Shaping a minibinder for a glutaredoxin domain

The surface covered by this binder combined exposed strand edges, a hydrophobic patch around the target's C-terminal helix, and loops bearing charged side chains. It belonged to a glutaredoxin domain-containing protein from a Nitrospinota bacterium. All structures and binding changes here were computed by a model, not measured.

The target sequence: MEVSVQASSRKDVVDEGNVDSLLDGVADVYSTKSRKVIHLNIKKENPAREDVLALLMGRSGTLRAPVIKHRNTLIVGFDEETYAKVLQ

The starting minibinder, 67 residues long: DDDKVTLWLKTRDGDNSYVWHEVSVSPSKLLKVIPEILKRRREVYDDDDFDDDDFDPKNFFVYFKKQ

Computed backbone of the complex, before any changes:
């Protein structure tokens, strides 16, 4: 099955120094690490930036993949139920 | 009117170097292909030490054609 998409590529390191644009407009973050899902509502919880970054970054201090952004929701890591819930 | 998902993937370009790929795709199309891509990753790796390299873009781009 092939699906046509818009895509671009860049040589970048995404880390705490340049990740803020990814968070623009984001109200909810779902982060999956070690098969556990953490949900953070940024507007309601007003978390420290450090706590948000801990959900996004891997051991190298760089952004984990995969990442999706849909409307105001950011999902970092893979969890099938989370993808289905957010993308429906 | 355009309901799009922005998807970011990274591929290794050297020992400690990565290329980030930004893909814009509809939610329905993404839902169709993501489970198959992640099943392939799980068959090869089931180790948390490889979280930063969860997708091989060759396996992902088999399902997506750049316009």
């Amino acid at each position: 099955m092939e699906v046509s998409v818009q895509a671009s590529s860049r040589k970048d390191v995404v880390d705490e120094g340049n990740v803020d644009s990814l968070l623009d407009g984001v109200a909810d973050v779902y982060s999956t690490k070690s098969r556990k899902v953490i949900h953070l509502n940024i507007k309601k919880e007003n978390p420290a930036r450090e706590d948000v970054l801990a959900l996004l970054m891997g051991r190298s201090g760089t952004l984990r993949a995969p990442v999706i952004k849909h409307r105001n929701t950011l999902i970092v890591g893979f969890d099938e139920e989370t993808y289905a819930k957010v993308l429906q | 009117d355009d309901d799009k998902v922005t998807l970011w993937l990274k591929t290794r370009d050297g020992d400690n170097s990565y290329v980030w790929h930004e893909v814009s795709v509809s939610p329905s199309k993404l839902l169709k292909v993501i489970p198959e891509i992640l099943k392939r990753r799980r068959e090869v790796y089931d180790d948390d030490d490889f979280d930063d390299d969860d997708f091989d873009p060759k396996n992902f781009f088999v399902y997506f054609k750049k316009q």

Each candidate was made from the best design so far, the parent sequence, and compared with it. Every swap was in the binder.

The first candidate had histidine in place of Val23, on the second strand, and glutamate in place of Leu30, on the first helix. The originals touched the target's Val5 and Leu87, respectively. Predicted binding was far weaker, and the parent sequence stayed. The model could not place this binder reliably, possibly because polar groups suited those greasy neighbours poorly.

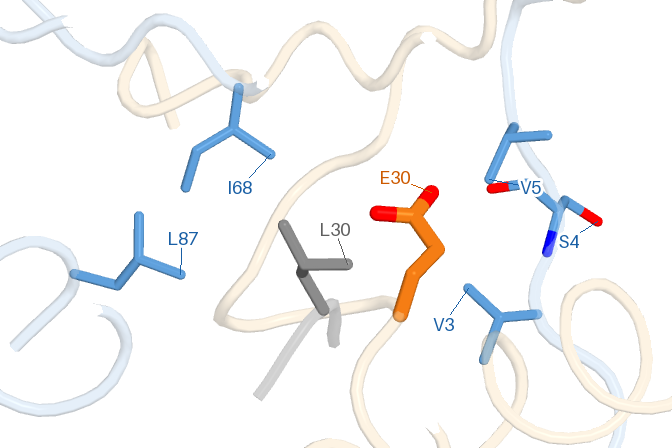
Glutamate in place of Leu30, with the old side chain gray, the new one orange, and target residues including Val5, Ile68 and Leu87 blue. Each close-up shows one of several predicted models, with close polar atoms joined by dashes; the text goes by what most predictions agree on, which may be fewer bonds.

Next came glutamate in place of Leu38, a first-helix residue resting against the target's Phe78. Computed binding went up, and this became the parent sequence. Glu38 still touched Phe78 but also met the target's Glu80, a like charge. Elsewhere, binder Asp47 gained a salt bridge to target Arg35 and binder Phe55 reached Phe78, which may have outweighed the repulsion.

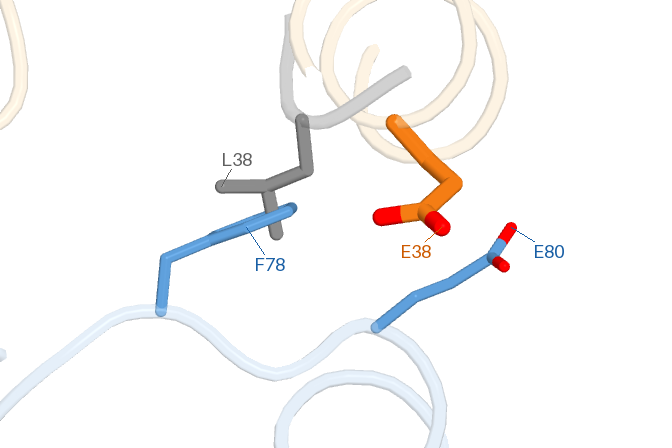
Glutamate in place of Leu38, beside target Phe78 and Glu80.

Leucine in place of Asp51 changed a loop residue that formed a salt bridge with target Arg59. The modelled interaction was about as strong as before, and the swap was not kept. Leu51 found no lasting partner, suggesting that the bridge added little, as is common for exposed charge pairs.

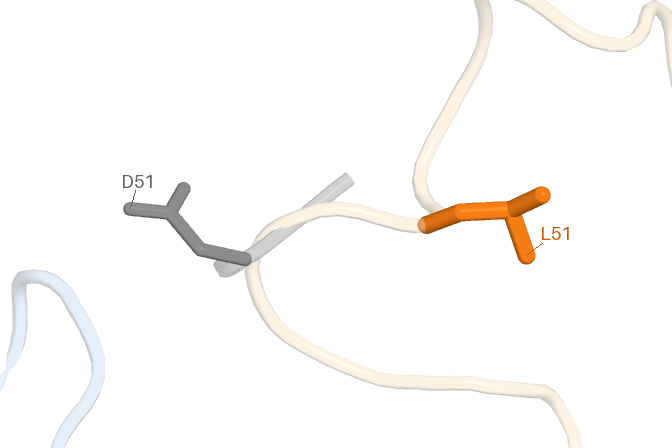
Leucine in place of Asp51, with no target residue near enough to draw.

Another candidate combined phenylalanine in place of Leu31 with isoleucine in place of Phe60. Leu31, on the first helix, touched target Ala84 and Leu87, while Phe60, on the second, touched target Pro66, Phe78 and Tyr83. Computed binding fell sharply, and both swaps were dropped. Phe31 kept the same partners but Ile60 lost steady contact, making the missing ring the likelier cause, though neither swap was tested alone.

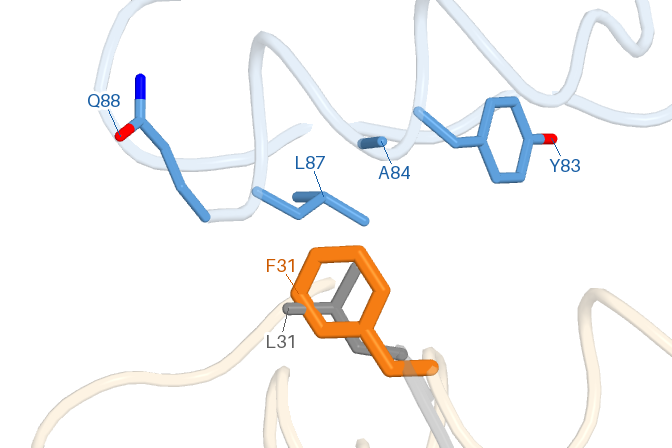
Phenylalanine in place of Leu31, near target Tyr83, Ala84 and Leu87.

Tryptophan in place of Lys10 came with glutamine in place of Phe50. Lys10, on the first strand, hydrogen-bonded to the backbone of target Leu63 and touched Ala65; Phe50, in a loop, had no consistent contact. Predicted binding hardly moved, so the parent sequence stood. Trp10 kept the hydrogen bond, perhaps explaining the tolerance, and Gln50 only grazed target Ser34.

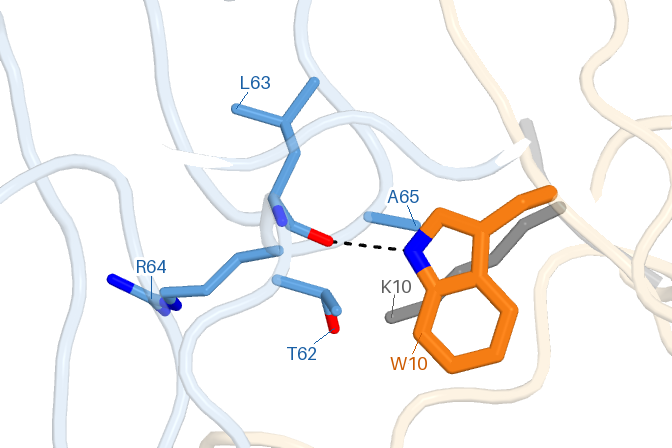
Tryptophan in place of Lys10, alongside target Thr62 through Ala65.

The following candidate put phenylalanine in place of Leu9, which lay against target Pro66 from the first strand, and asparagine in place of Tyr63, a second-helix residue whose backbone paired with target Val3. The pair was predicted to impair binding and was set aside. Phe9 merely brushed target Ala65, Asn63 scarcely reached Val3, and binder Lys65 lost its own backbone bond to Val3. The strand pairing may have frayed.

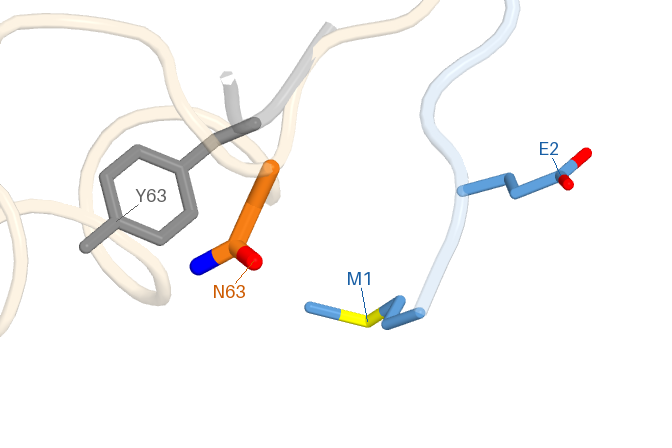
Asparagine in place of Tyr63, near target Met1 and Glu2.

Tyrosine in place of Ile34 altered a first-helix residue nestled among target Phe78, Glu80 and Tyr83. The modelled interaction got much weaker, and isoleucine stayed. Tyr34 hydrogen-bonded to the backbone of Glu80 but lost Phe78, while binder Phe60 came away from target Pro66. The long, polar-tipped ring probably fitted this patch poorly.

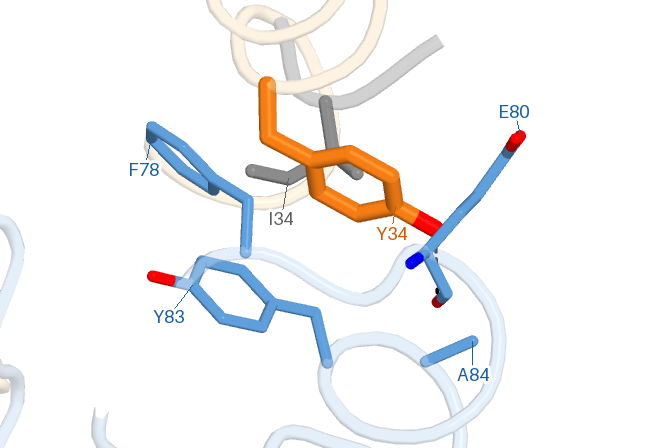
Tyrosine in place of Ile34, among target Phe78, Glu80, Tyr83 and Ala84.

Isoleucine in place of Val23 was then paired with arginine in place of Phe64, on the third strand. Both originals touched target Val5, and Phe64 also covered Val3. Computed binding went down, and neither swap was retained. Ile23 kept its contact, whereas Arg64 made backbone hydrogen bonds to target Val5 and Ala7 without the ring's hydrophobic packing, plausibly a poor trade.

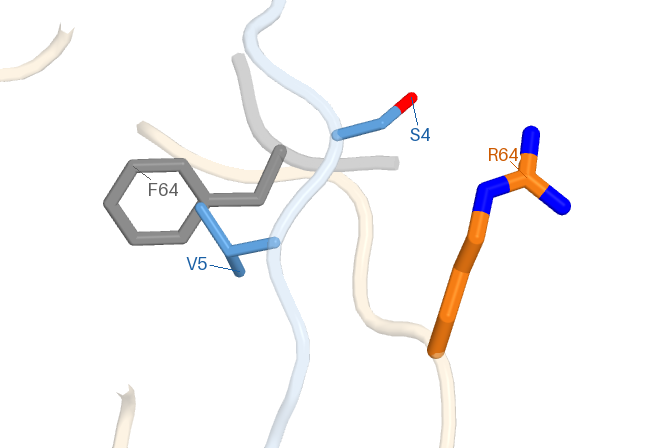
Arginine in place of Phe64, beside target Ser4 and Val5.

On the first strand, tyrosine went in place of Thr6, whose backbone paired with target Lys69. Predicted binding was essentially unchanged, and threonine remained. Tyr6 made the same bond, as might be expected of a contact that did not involve the side chain.

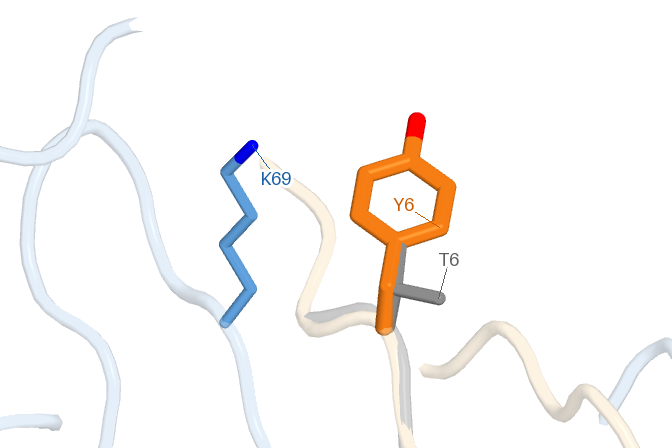
Tyrosine in place of Thr6, next to target Lys69.

Alanine in place of Val33 changed a first-helix residue touching target Met1 and Val3. This was predicted to impair binding and was not carried forward. Ala33 held neither contact, probably because a methyl group was too short, and neighbouring Ile34 lost target Phe78.

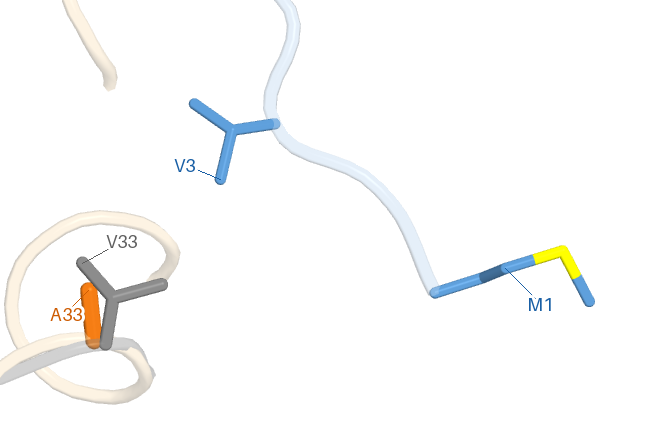
Alanine in place of Val33, with target Met1 and Val3.

Arginine in place of Lys10 revisited the residue that bonded to target Leu63 and touched Ala65. Computed binding stayed about level, leaving the parent sequence as it was. Arg10 kept the bond and added one to target Thr62, while binder Asp53 and Phe55 gained bonds to the same target loop. The contacts did not explain why these additions brought no benefit.

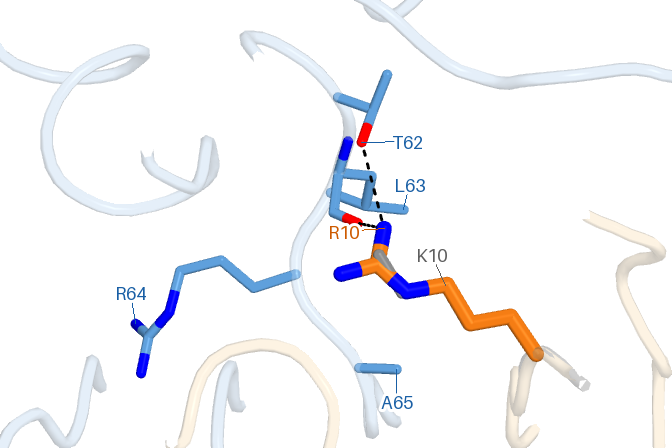
Arginine in place of Lys10, alongside target Thr62 through Ala65.

Proline in place of Asp2, a loop residue with no regular partner, came with leucine in place of Ile34, which touched target Phe78, Glu80 and Tyr83. The modelled interaction got stronger, and both swaps entered the parent sequence. Leu34 kept those neighbours and added target Ala84, while Pro2 skimmed target Arg71. Leucine may have fitted the patch better than isoleucine or the bulkier tyrosine, but its effect could not be separated from proline's.

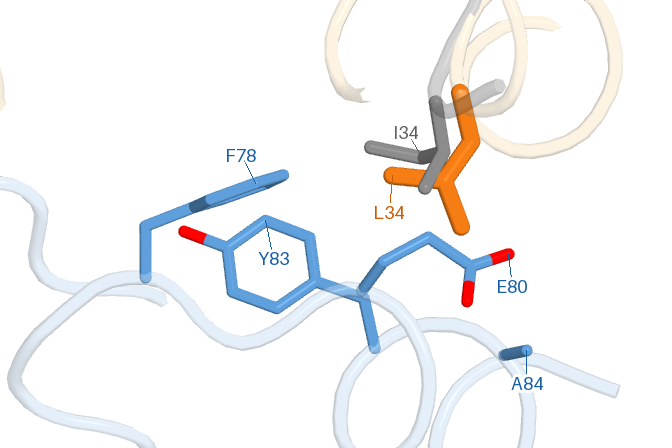
Leucine in place of Ile34, among target Phe78, Glu80, Tyr83 and Ala84.

The next candidate had threonine in place of Trp20. This second-strand residue paired its backbone with target Arg10 and lay across Asp12, Val14, Leu63 and Ala65. Predicted binding was weaker, so the swap was discarded. Thr20 bonded instead to the backbones of target Lys11 and Val14, and binder Asp13 lost its salt bridge to Lys11. A small polar residue may have unsettled the strand pairing.

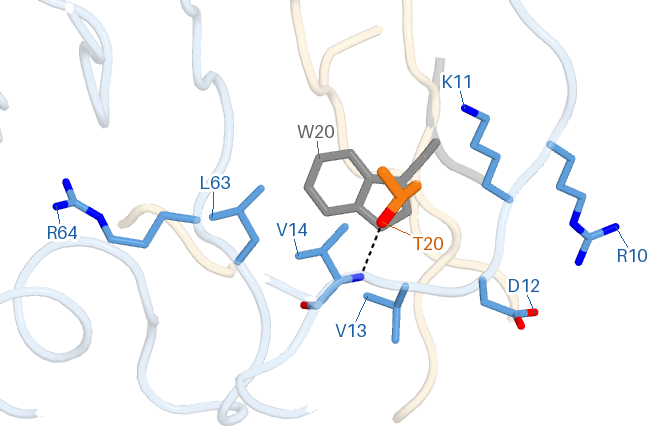
Threonine in place of Trp20, near target Arg10 through Val14 and Leu63.

Isoleucine in place of that same Trp20 followed, together with threonine in place of Val19, which lightly touched target Ser9, Arg10 and Lys11. Computed binding rose, making this the parent sequence. Thr19 remained peripheral, Ile20 kept the Arg10 backbone bond and the Asp12 contact, and binder Tyr18 reached target Val13. Tryptophan's bulk therefore seemed dispensable. Preserving the pairing with a hydrophobic residue may have mattered more, though either swap could have supplied the gain.

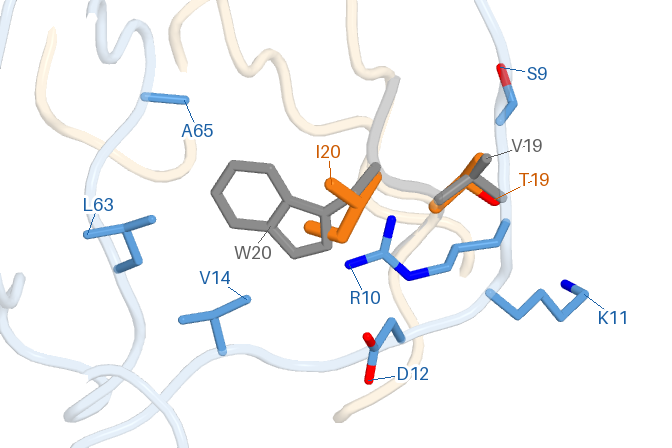
Isoleucine in place of Trp20 and threonine in place of Val19, near target Ser9 through Asp12.

Arginine in place of Pro27 changed a first-helix residue that leaned on target His70. Predicted binding dropped steeply, and proline stayed. Arg27 touched target Leu87 and bonded to its backbone, but binder Asp3 lost its links to target His70 and Arg71, and binder Val5 left target Ile68. Exchanging a compact, rigid residue for a long, charged one apparently disturbed this corner.

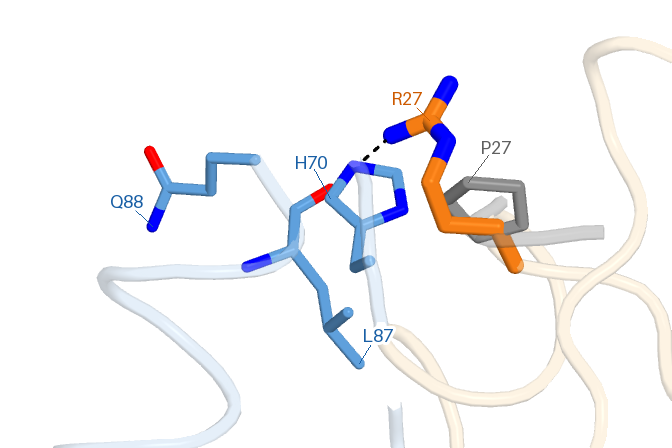
Arginine in place of Pro27, with target His70, Leu87 and Gln88.

Phenylalanine in place of Leu30, which touched target Leu87, was combined with serine in place of Pro57, a second-helix residue without a stable contact. The modelled interaction weakened, and neither swap was kept. Phe30 additionally reached target Ile68 and Tyr83, and Ser57 grazed target Ala65. However, binder Val5 lost Ile68 and binder Tyr18 lost its backbone bond to target Asp12. Crowding by the ring or the loss of proline's rigidity could have been responsible.

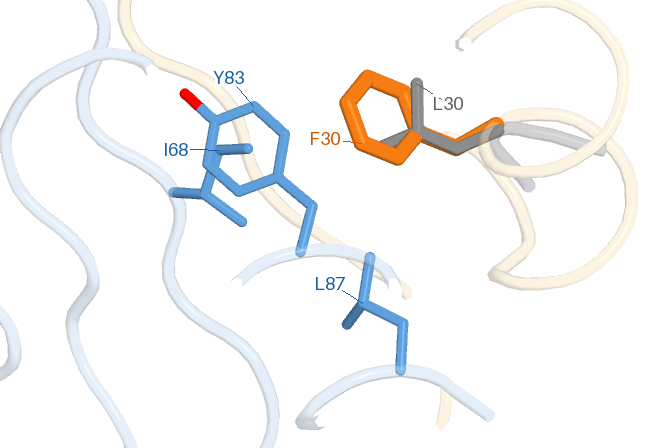
Phenylalanine in place of Leu30, among target Ile68, Tyr83 and Leu87.

The best design overall carried Pro2, Thr19, Ile20, Leu34 and Glu38. Its interface was modelled with confidence, and its predicted binding was far stronger than the starting design's.

The final sequence: DPDKVTLWLKTRDGDNSYTIHEVSVSPSKLLKVLPEIEKRRREVYDDDDFDDDDFDPKNFFVYFKKQ

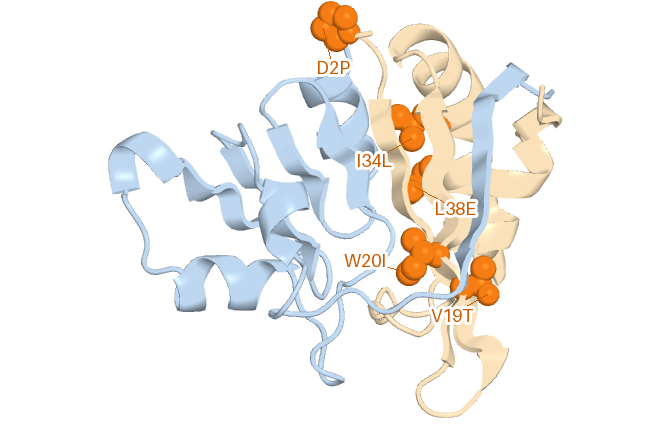
The whole final complex, with the target pale blue, the binder pale orange and side chains that differ from the start as orange spheres.

Taken together, the predictions favored a binder that preserved its backbone pairing with the target: binder positions 6 and 8 with target Lys69 and Val67, and positions 18 to 24 and 63 to 67 with the target's N-terminal stretch. They also favored closely fitted hydrophobic side chains. That meant leucine at 34 and phenylalanine at 60 against target Phe78 and Tyr83, leucines at 30 and 31 against target Leu87, and valines at 23 and 33 with phenylalanine at 64 around target Val3 and Val5. Several of these preferences rested on paired swaps and remained tentative.

Elsewhere, the model preferred proline at 27, glutamate over leucine at 38 and a hydrophobic residue at 20, while positions 6, 10, 50 and 51 tolerated the swaps tried. The changes to avoid were putting charge into the central hydrophobic contacts, trimming side chains that reached the target at 33 or 60, and introducing large rings at 30 or 34, even when they offered new contacts.